Biochemist: The target is a TIGR04452 family lipoprotein from Leptospira: MKYFKFLLFIFLFINCNNLGKSGIGEETILGRDIFDELNVYIGIFAQDVANDRVNYSRRLTDIAILSRWYDAMGVRYQKRDLSFNRKKAKSCITLTSSYLLATRDATGTLLLAAGCKLDPVAPYPLP

The starting minibinder is: SEEEYEEAAKRFLEIALKFKKNGQTDKINYKKEKVRERIRKLKAAGKPKYESKIRFLERLDAVIEEVLAQ

Here is the predicted structure of the unmutated complex.
């Protein structure tokens, strides 16, 4: 009986953690994963403007501006191990990347990202 | 998608209104020029896959004109 109550407590603890994640379970995304997704879109942008033979100096300037995209969105390098709301993060990524690829406006992309500024769900990394 | 374009247009309007209130119409005019250049290039390419982007860019041009008229 003593061991059963202890095992039940461990099971409930594990299930509470898993239910918080699996019931709404893809609710978070790591800052490093947001960073990586933005870098994918920077790569797509860089290829698009190179394929269209955009002026080399302009391409470099725009890529340099876009290197601050994650910073503008609130996902600084120091927050790469923090968790963010997945739905909000994906919405911000798709909003700003859709704008960028349609307009090729790097400064506008950062301005939109700043309005979509993300906050971590906790002050420390989550599992 | 068209939902994401419409949300971007709404946020672009807010940003452009702030530029207008701050007297930064040179920044608004620069973006107008870039939007119109993009429209011309995509229309000249004439590919069906650009139609949604062209609609979005025309939406942005309308937003800019609305802001400049205020």
């Amino acid at each position: 009986m003593k061991y059963f109550k202890f095992l039940l407590f461990i099971f409930l603890f594990i299930n509470c953690n898993n239910l918080g994640k699996s019931g709404i379970g893809e609710e978070t995304i790591l800052g490093r994963d947001i960073f990586d997704e933005l870098n994918v879109y920077i790569g797509i942008f860089a290829q698009d403007v190179a394929n269209d033979r955009v002026n080399y100096s302009r391409r470099l300037t725009d890529i340099a501006i876009l290197s601050r995209w994650y910073d503008a969105m609130g996902v600084r390098y120091q927050k790469r191990d923090l968790s963010f709301n997945r739905k909000k993060a994906k919405s911000c990524i798709t909003l700003t990347s859709s704008y960028l690829l349609a307009t090729r406006d790097a400064t506008g992309t950062l301005l939109l990202a700043a309005g979509c500024k993300l906050d971590p769900v906790a002050p420390y990394p989550l599992p | 998608s068209e939902e994401e374009y419409e949300e971007a247009a709404k946020r672009f309007l807010e940003i452009a209104l702030k530029f207008k209130k701050n007297g930064q119409t040179d920044k608004i005019n620069y973006k107008k020029e870039k939007v119109r250049e993009r429209i011309r290039k995509l229309k000249a390419a004439g590919k069906p896959k650009y139609e949604s982007k062209i609609r979005f860019l025309e939406r942005l041009d309308a937003v800019i004109e609305e802001v400049l008229a205020q």

Structural biologist: Every structure and binding outcome here is predicted rather than measured.

Biochemist: The first design makes binder replacements E4R, I15V and R38L. On the target, Glu4 touches Thr94, Ile15 touches Leu111 and Leu112, and Arg38 hydrogen-bonds to Ala102's backbone while touching Thr103 and Arg104. What do they do to the strength of the complex?

Structural biologist: They weaken it greatly in the prediction. No reliable binding arrangement emerges, so no single replacement can be blamed.

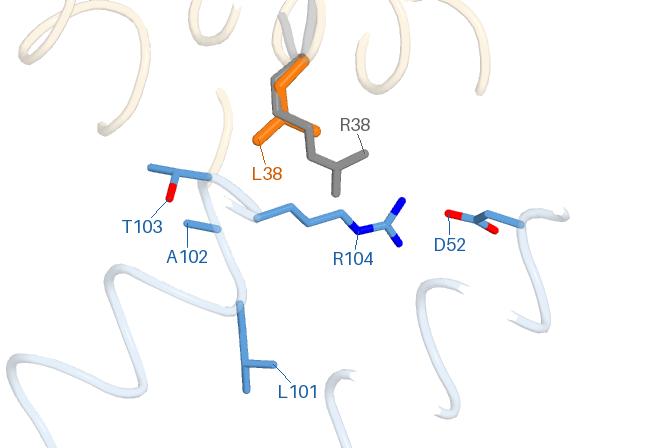
R38L is overlaid on the earlier pose, old side chain gray and new orange, with target residues including Ala102, Thr103 and Arg104 blue. The close-ups each come from a single predicted structure, whose polar contacts are dashed; the discussion ignores those that don't recur across predictions.

Biochemist: Do I15V, K31H and E66A sacrifice binding strength? Lys31 forms a salt bridge with target Asp105 and a hydrogen bond with Thr107; Glu66 has no steady target contact.

Structural biologist: No, predicted strength improves, making this the running best. His31 hydrogen-bonds to Asp105 and rests against Thr107, Val15 keeps target Leu111, and Ala66 stays unengaged. Binder Glu37 gains a salt bridge with target Arg58. Histidine may suit this polar edge, but the replacements share the credit.

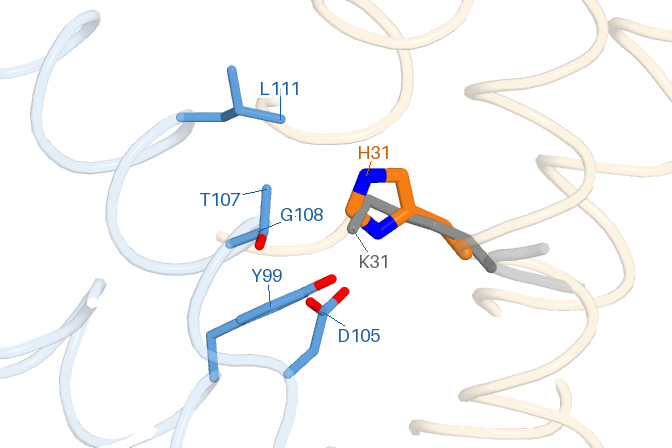
K31H is shown with target Asp105 and Thr107.

Biochemist: Say whether R38K with F56V raises binding. Arg38 still meets target Ala102 through Arg104, and Phe56 lies against target Tyr99 and Ala102.

Structural biologist: It doesn't; predicted binding falls sharply, with no dependable pose. Losing aromatic surface or arginine's hydrogen-bonding geometry could be responsible.

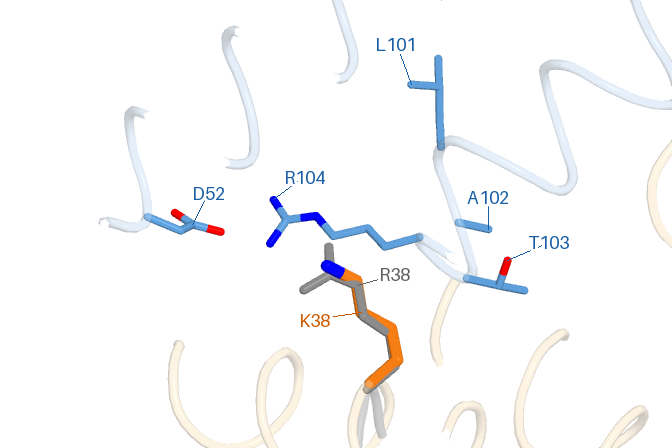
R38K is overlaid on the earlier pose near target Ala102 and Arg104.

Biochemist: Binder Glu7 touches target Leu95. What does E7F do to the complex's strength?

Structural biologist: It weakens the modelled complex severely. A ring beside leucine sounds reasonable, but without a credible pose, contacts can't explain the loss.

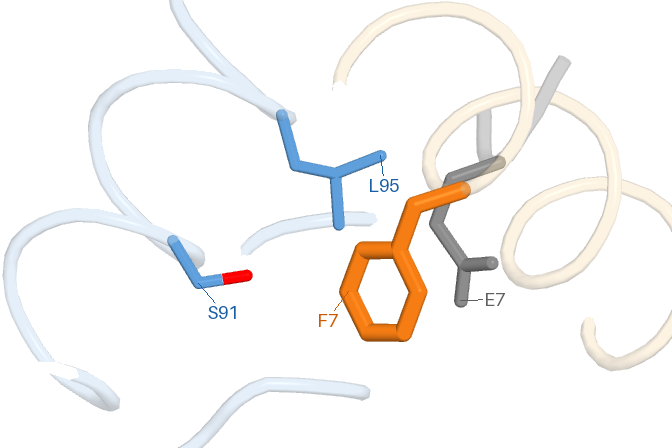
E7F is shown with target Ser91 and Leu95.

Biochemist: Do E4L, F12W and F56H sacrifice strength? Glu4 touches target Thr94 and hydrogen-bonds to Ser98, while both phenylalanines meet target Tyr99.

Structural biologist: Yes, much predicted strength is sacrificed, and the binder's placement becomes uncertain. The lost carboxylate, bulkier tryptophan or more polar histidine might each contribute.

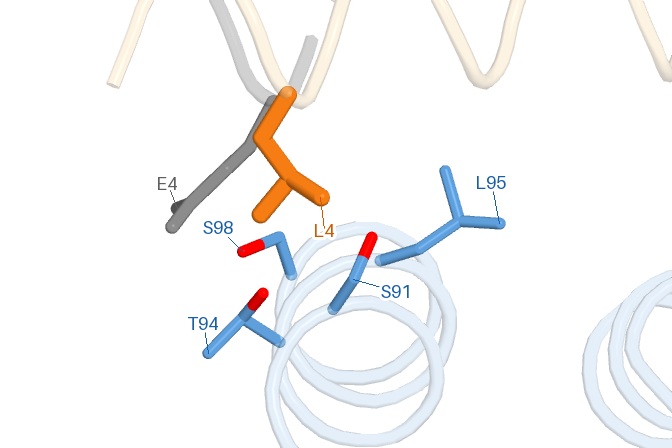
E4L is overlaid on the earlier pose near target Thr94 and Ser98.

Biochemist: Say whether R38F alone raises binding. Arg38 bonds to target Ala102's backbone but sits near positively charged Arg104.

Structural biologist: It does in the prediction, and becomes the running best. Phe38 rests on target Thr103 and the binder shifts: its Ala8 reaches target Thr94, its Arg11 hydrogen-bonds to target Ser91, and its Glu4 disengages. Relieved charge repulsion or the new seating may explain the gain.

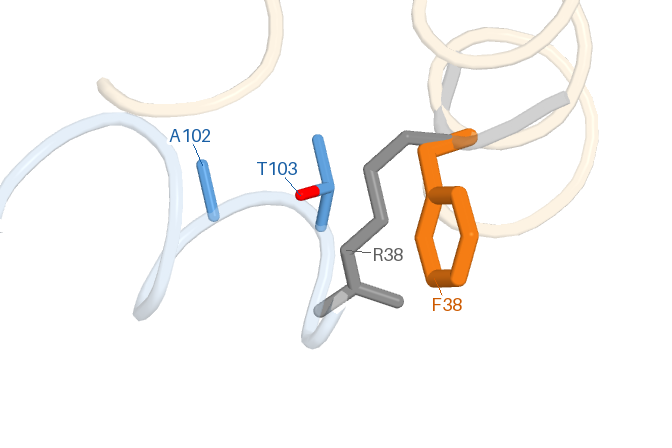
R38F is shown near target Ala102 and Thr103, with the old binder overlaid on the new pose.

Biochemist: What do Y5V, K34N and F38N do to strength? The outgoing residues touch target Ser98, Asp105 and Thr103, respectively.

Structural biologist: They reduce predicted strength greatly, leaving no trustworthy pose. All three side chains shorten, perhaps beyond reach of their partners.

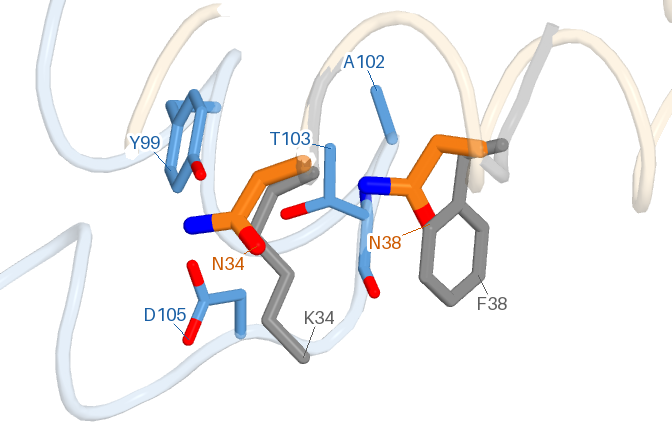
K34N and F38N are overlaid on the earlier pose near target Thr103 and Asp105.

Biochemist: Binder Leu42 only grazes target Ala102. Does L42M sacrifice strength?

Structural biologist: No, predicted strength is preserved, and the running best stands. Methionine also just grazes Ala102, suggesting a peripheral position. Binder Ala8 and Arg11 gain target Leu95 and Lys88, respectively, without evident benefit.

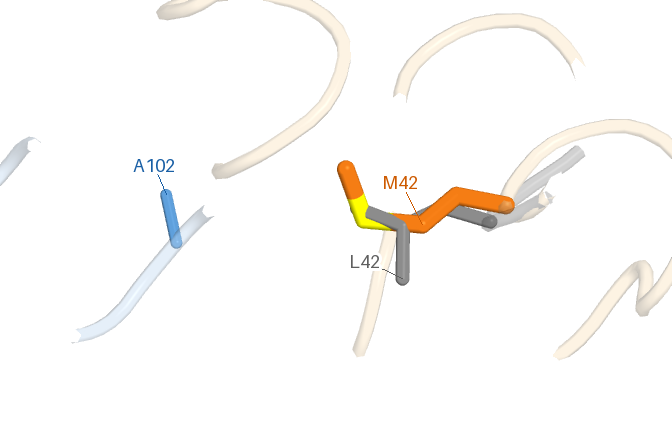
L42M is shown with target Ala102.

Biochemist: Say whether F38R with I64S raises binding. Phe38 touches target Thr103; Ile64 has no lasting target contact.

Structural biologist: It does raise predicted binding, giving a new running best. Arg38 regains its backbone bond to target Ala102, again near Arg104, while Ser64 stays off the interface. Phenylalanine beat arginine earlier, so the contacts don't explain this. Ser64 might act indirectly, but it isn't tested alone.

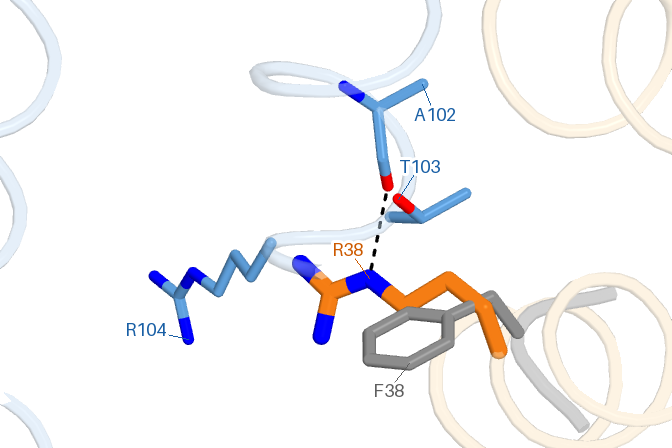
F38R is shown with target Ala102, Thr103 and Arg104.

Biochemist: What do R11K, K27Y and V35Y do to the complex? Arg11 hydrogen-bonds to target Ser91 and touches Leu95 and Cys116. Lys27 meets target Leu111, and Val35 skims target Tyr99 and Thr103.

Structural biologist: They weaken it greatly, as modelled. Tyr35 hydrogen-bonds to Tyr99, but Lys11 makes only glancing contacts, Tyr27 disengages, and binder Tyr30 loses target Asp105 and Thr107. Those losses probably outweigh the new bond.

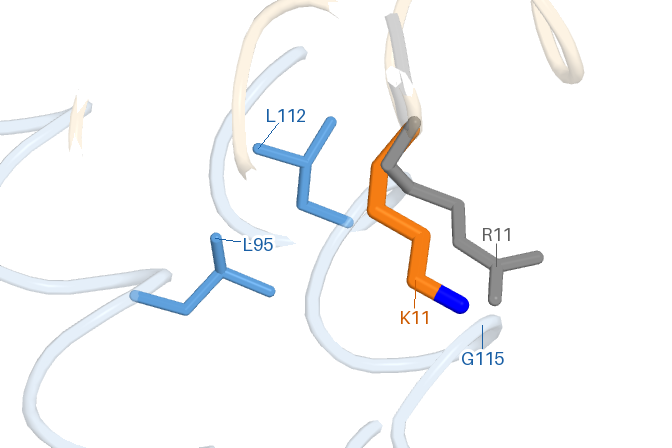
R11K is shown near target Leu95, Leu112 and Gly115, with the old binder overlaid on the new pose.

Biochemist: Do H31T and L60M sacrifice strength? His31 now nestles among target Tyr99, Leu111 and Leu112, bonding to Gly108's backbone. Binder Leu60 brushes Tyr99.

Structural biologist: No, predicted strength holds, though neither is carried forward. Thr31 keeps Tyr99 and Leu112, and Met60 settles against Tyr99. That extra packing may offset the lost backbone bond.

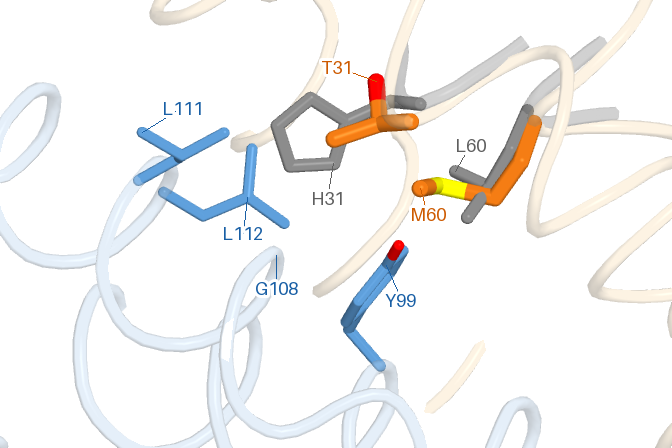
H31T and L60M are shown with target Tyr99, Gly108 and Leu112.

Biochemist: Say whether E14A with V15A raises binding. Glu14 has no steady target partner; Val15 lies against target Gly115.

Structural biologist: It doesn't; expected binding drops steeply. Ala14 stays unengaged, Ala15 scarcely reaches target Leu112, and the binder shifts, its Arg11 losing target Cys116. Alanine may be too small at position 15, though E14A could also matter.

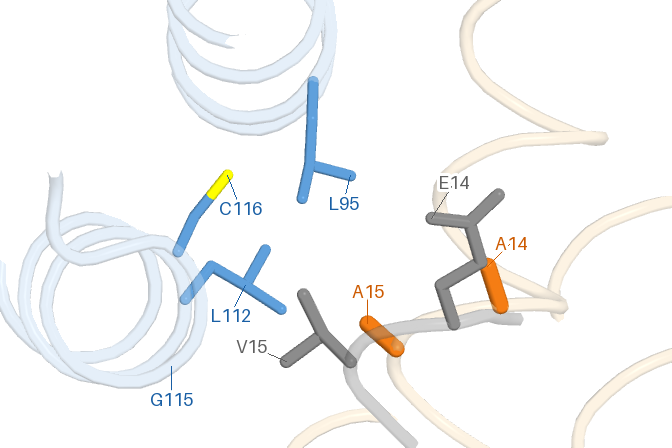
V15A and E14A are shown with target Leu112, Gly115 and Cys116.

Biochemist: What do A8I, V15A and F56L do to strength? Ala8 meets target Thr94, Val15 target Gly115, and Phe56 target Ser98 and Ala102.

Structural biologist: They cut computed strength heavily, and no convincing pose remains. Isoleucine might crowd a close approach while the smaller residues leave gaps.

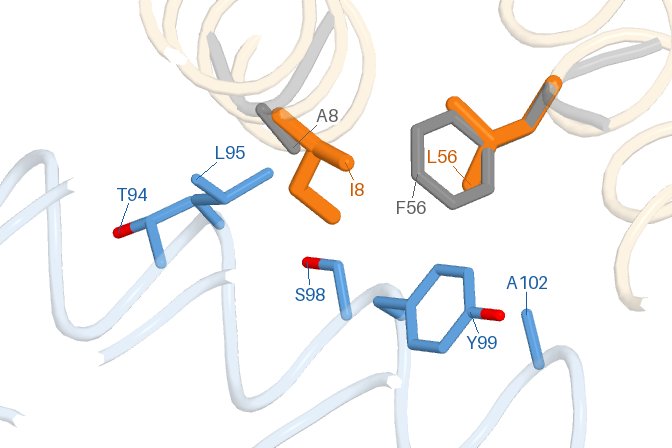
A8I and F56L are overlaid on the earlier pose near target Thr94, Ser98 and Ala102.

Biochemist: Binder Leu57 touches target Ala102. Does L57W sacrifice strength?

Structural biologist: Yes, the predicted loss is large. Trp57 covers target Ser98, Tyr99 and Ala102, but the pose moves: binder Tyr5 loses Ser98, and binder Glu7 loses target Ser91 and Thr94. The big ring probably levers the first helix away.

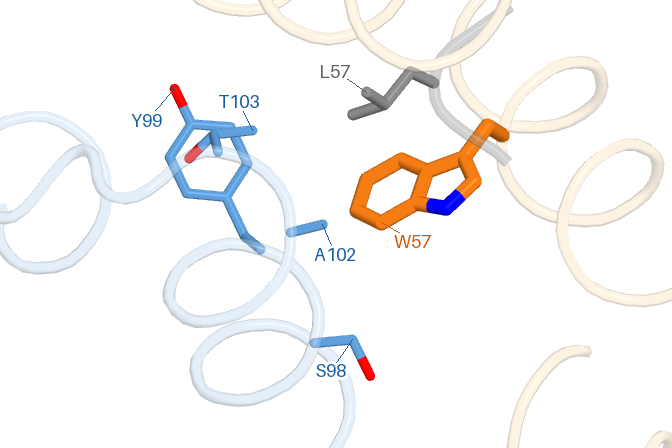
L57W is shown with target Ser98, Tyr99 and Ala102.

Biochemist: Say whether Y30F with L57K raises binding. Tyr30 hydrogen-bonds to target Asp105 and touches Thr107, Gly108 and Leu111; Leu57 meets target Ala102.

Structural biologist: It doesn't; predicted binding is far lower, with no reliable arrangement. Removing the bonding hydroxyl or placing a charge against alanine could each hurt.

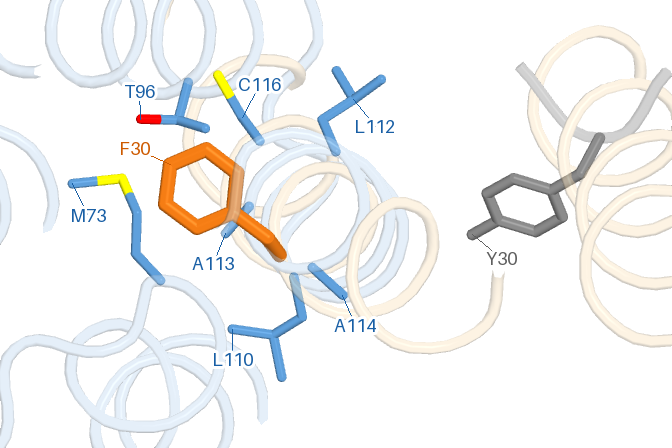
Y30F is overlaid on the earlier pose, with target Leu110, Leu112 and Ala113 drawn.

Biochemist: Binder Phe12 sits against target Leu95 and Leu112. What does F12H do to the complex?

Structural biologist: It weakens the predicted complex greatly. His12 only skims target Tyr99 and Leu112, while binder Tyr5 and Tyr30 lose target Ser98 and Thr107, respectively. A smaller, polar ring probably suits those leucines poorly.

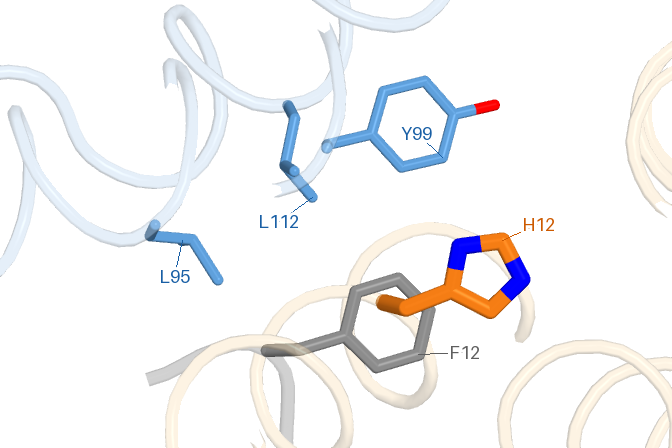
F12H is shown with target Leu95, Tyr99 and Leu112.

Biochemist: Which design is best overall?

Structural biologist: The one carrying I15V, K31H, I64S and E66A, with Arg38 restored, which is predicted to bind far better than the start: SEEEYEEAAKRFLEVALKFKKNGQTDKINYHKEKVRERIRKLKAAGKPKYESKIRFLERLDAVSEAVLAQ

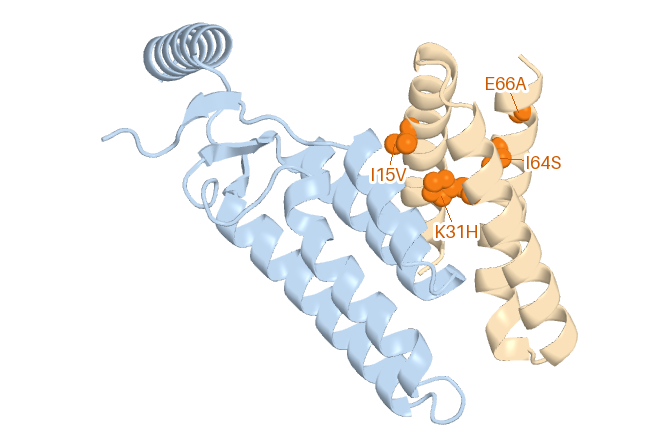
The final complex shows the target pale blue and the binder pale orange, with side chains that differ from the start as orange spheres.

Biochemist: What does this target want from a binder?

Structural biologist: The predictions favor a nonpolar center edged by hydrogen bonds. Binder Phe12 covers target Leu95 and Leu112, Val15 meets target Gly115, and Phe56 and Leu57 cover target Ala102. Around them, binder Glu7 and Arg11 bond to target Ser91, and Tyr30 to target Asp105. Binder position 31 accommodates histidine, or threonine alongside Met60, while 38 takes arginine or phenylalanine depending on context.

Single replacements argue most clearly against phenylalanine at binder position 7, histidine at 12 and tryptophan at 57. Combined replacements suggest, less certainly, keeping Ala8 small, retaining Arg11 and Tyr30, and not shrinking Val15 or Phe56. Extra local contact seems unhelpful when it unseats the rest of the binder.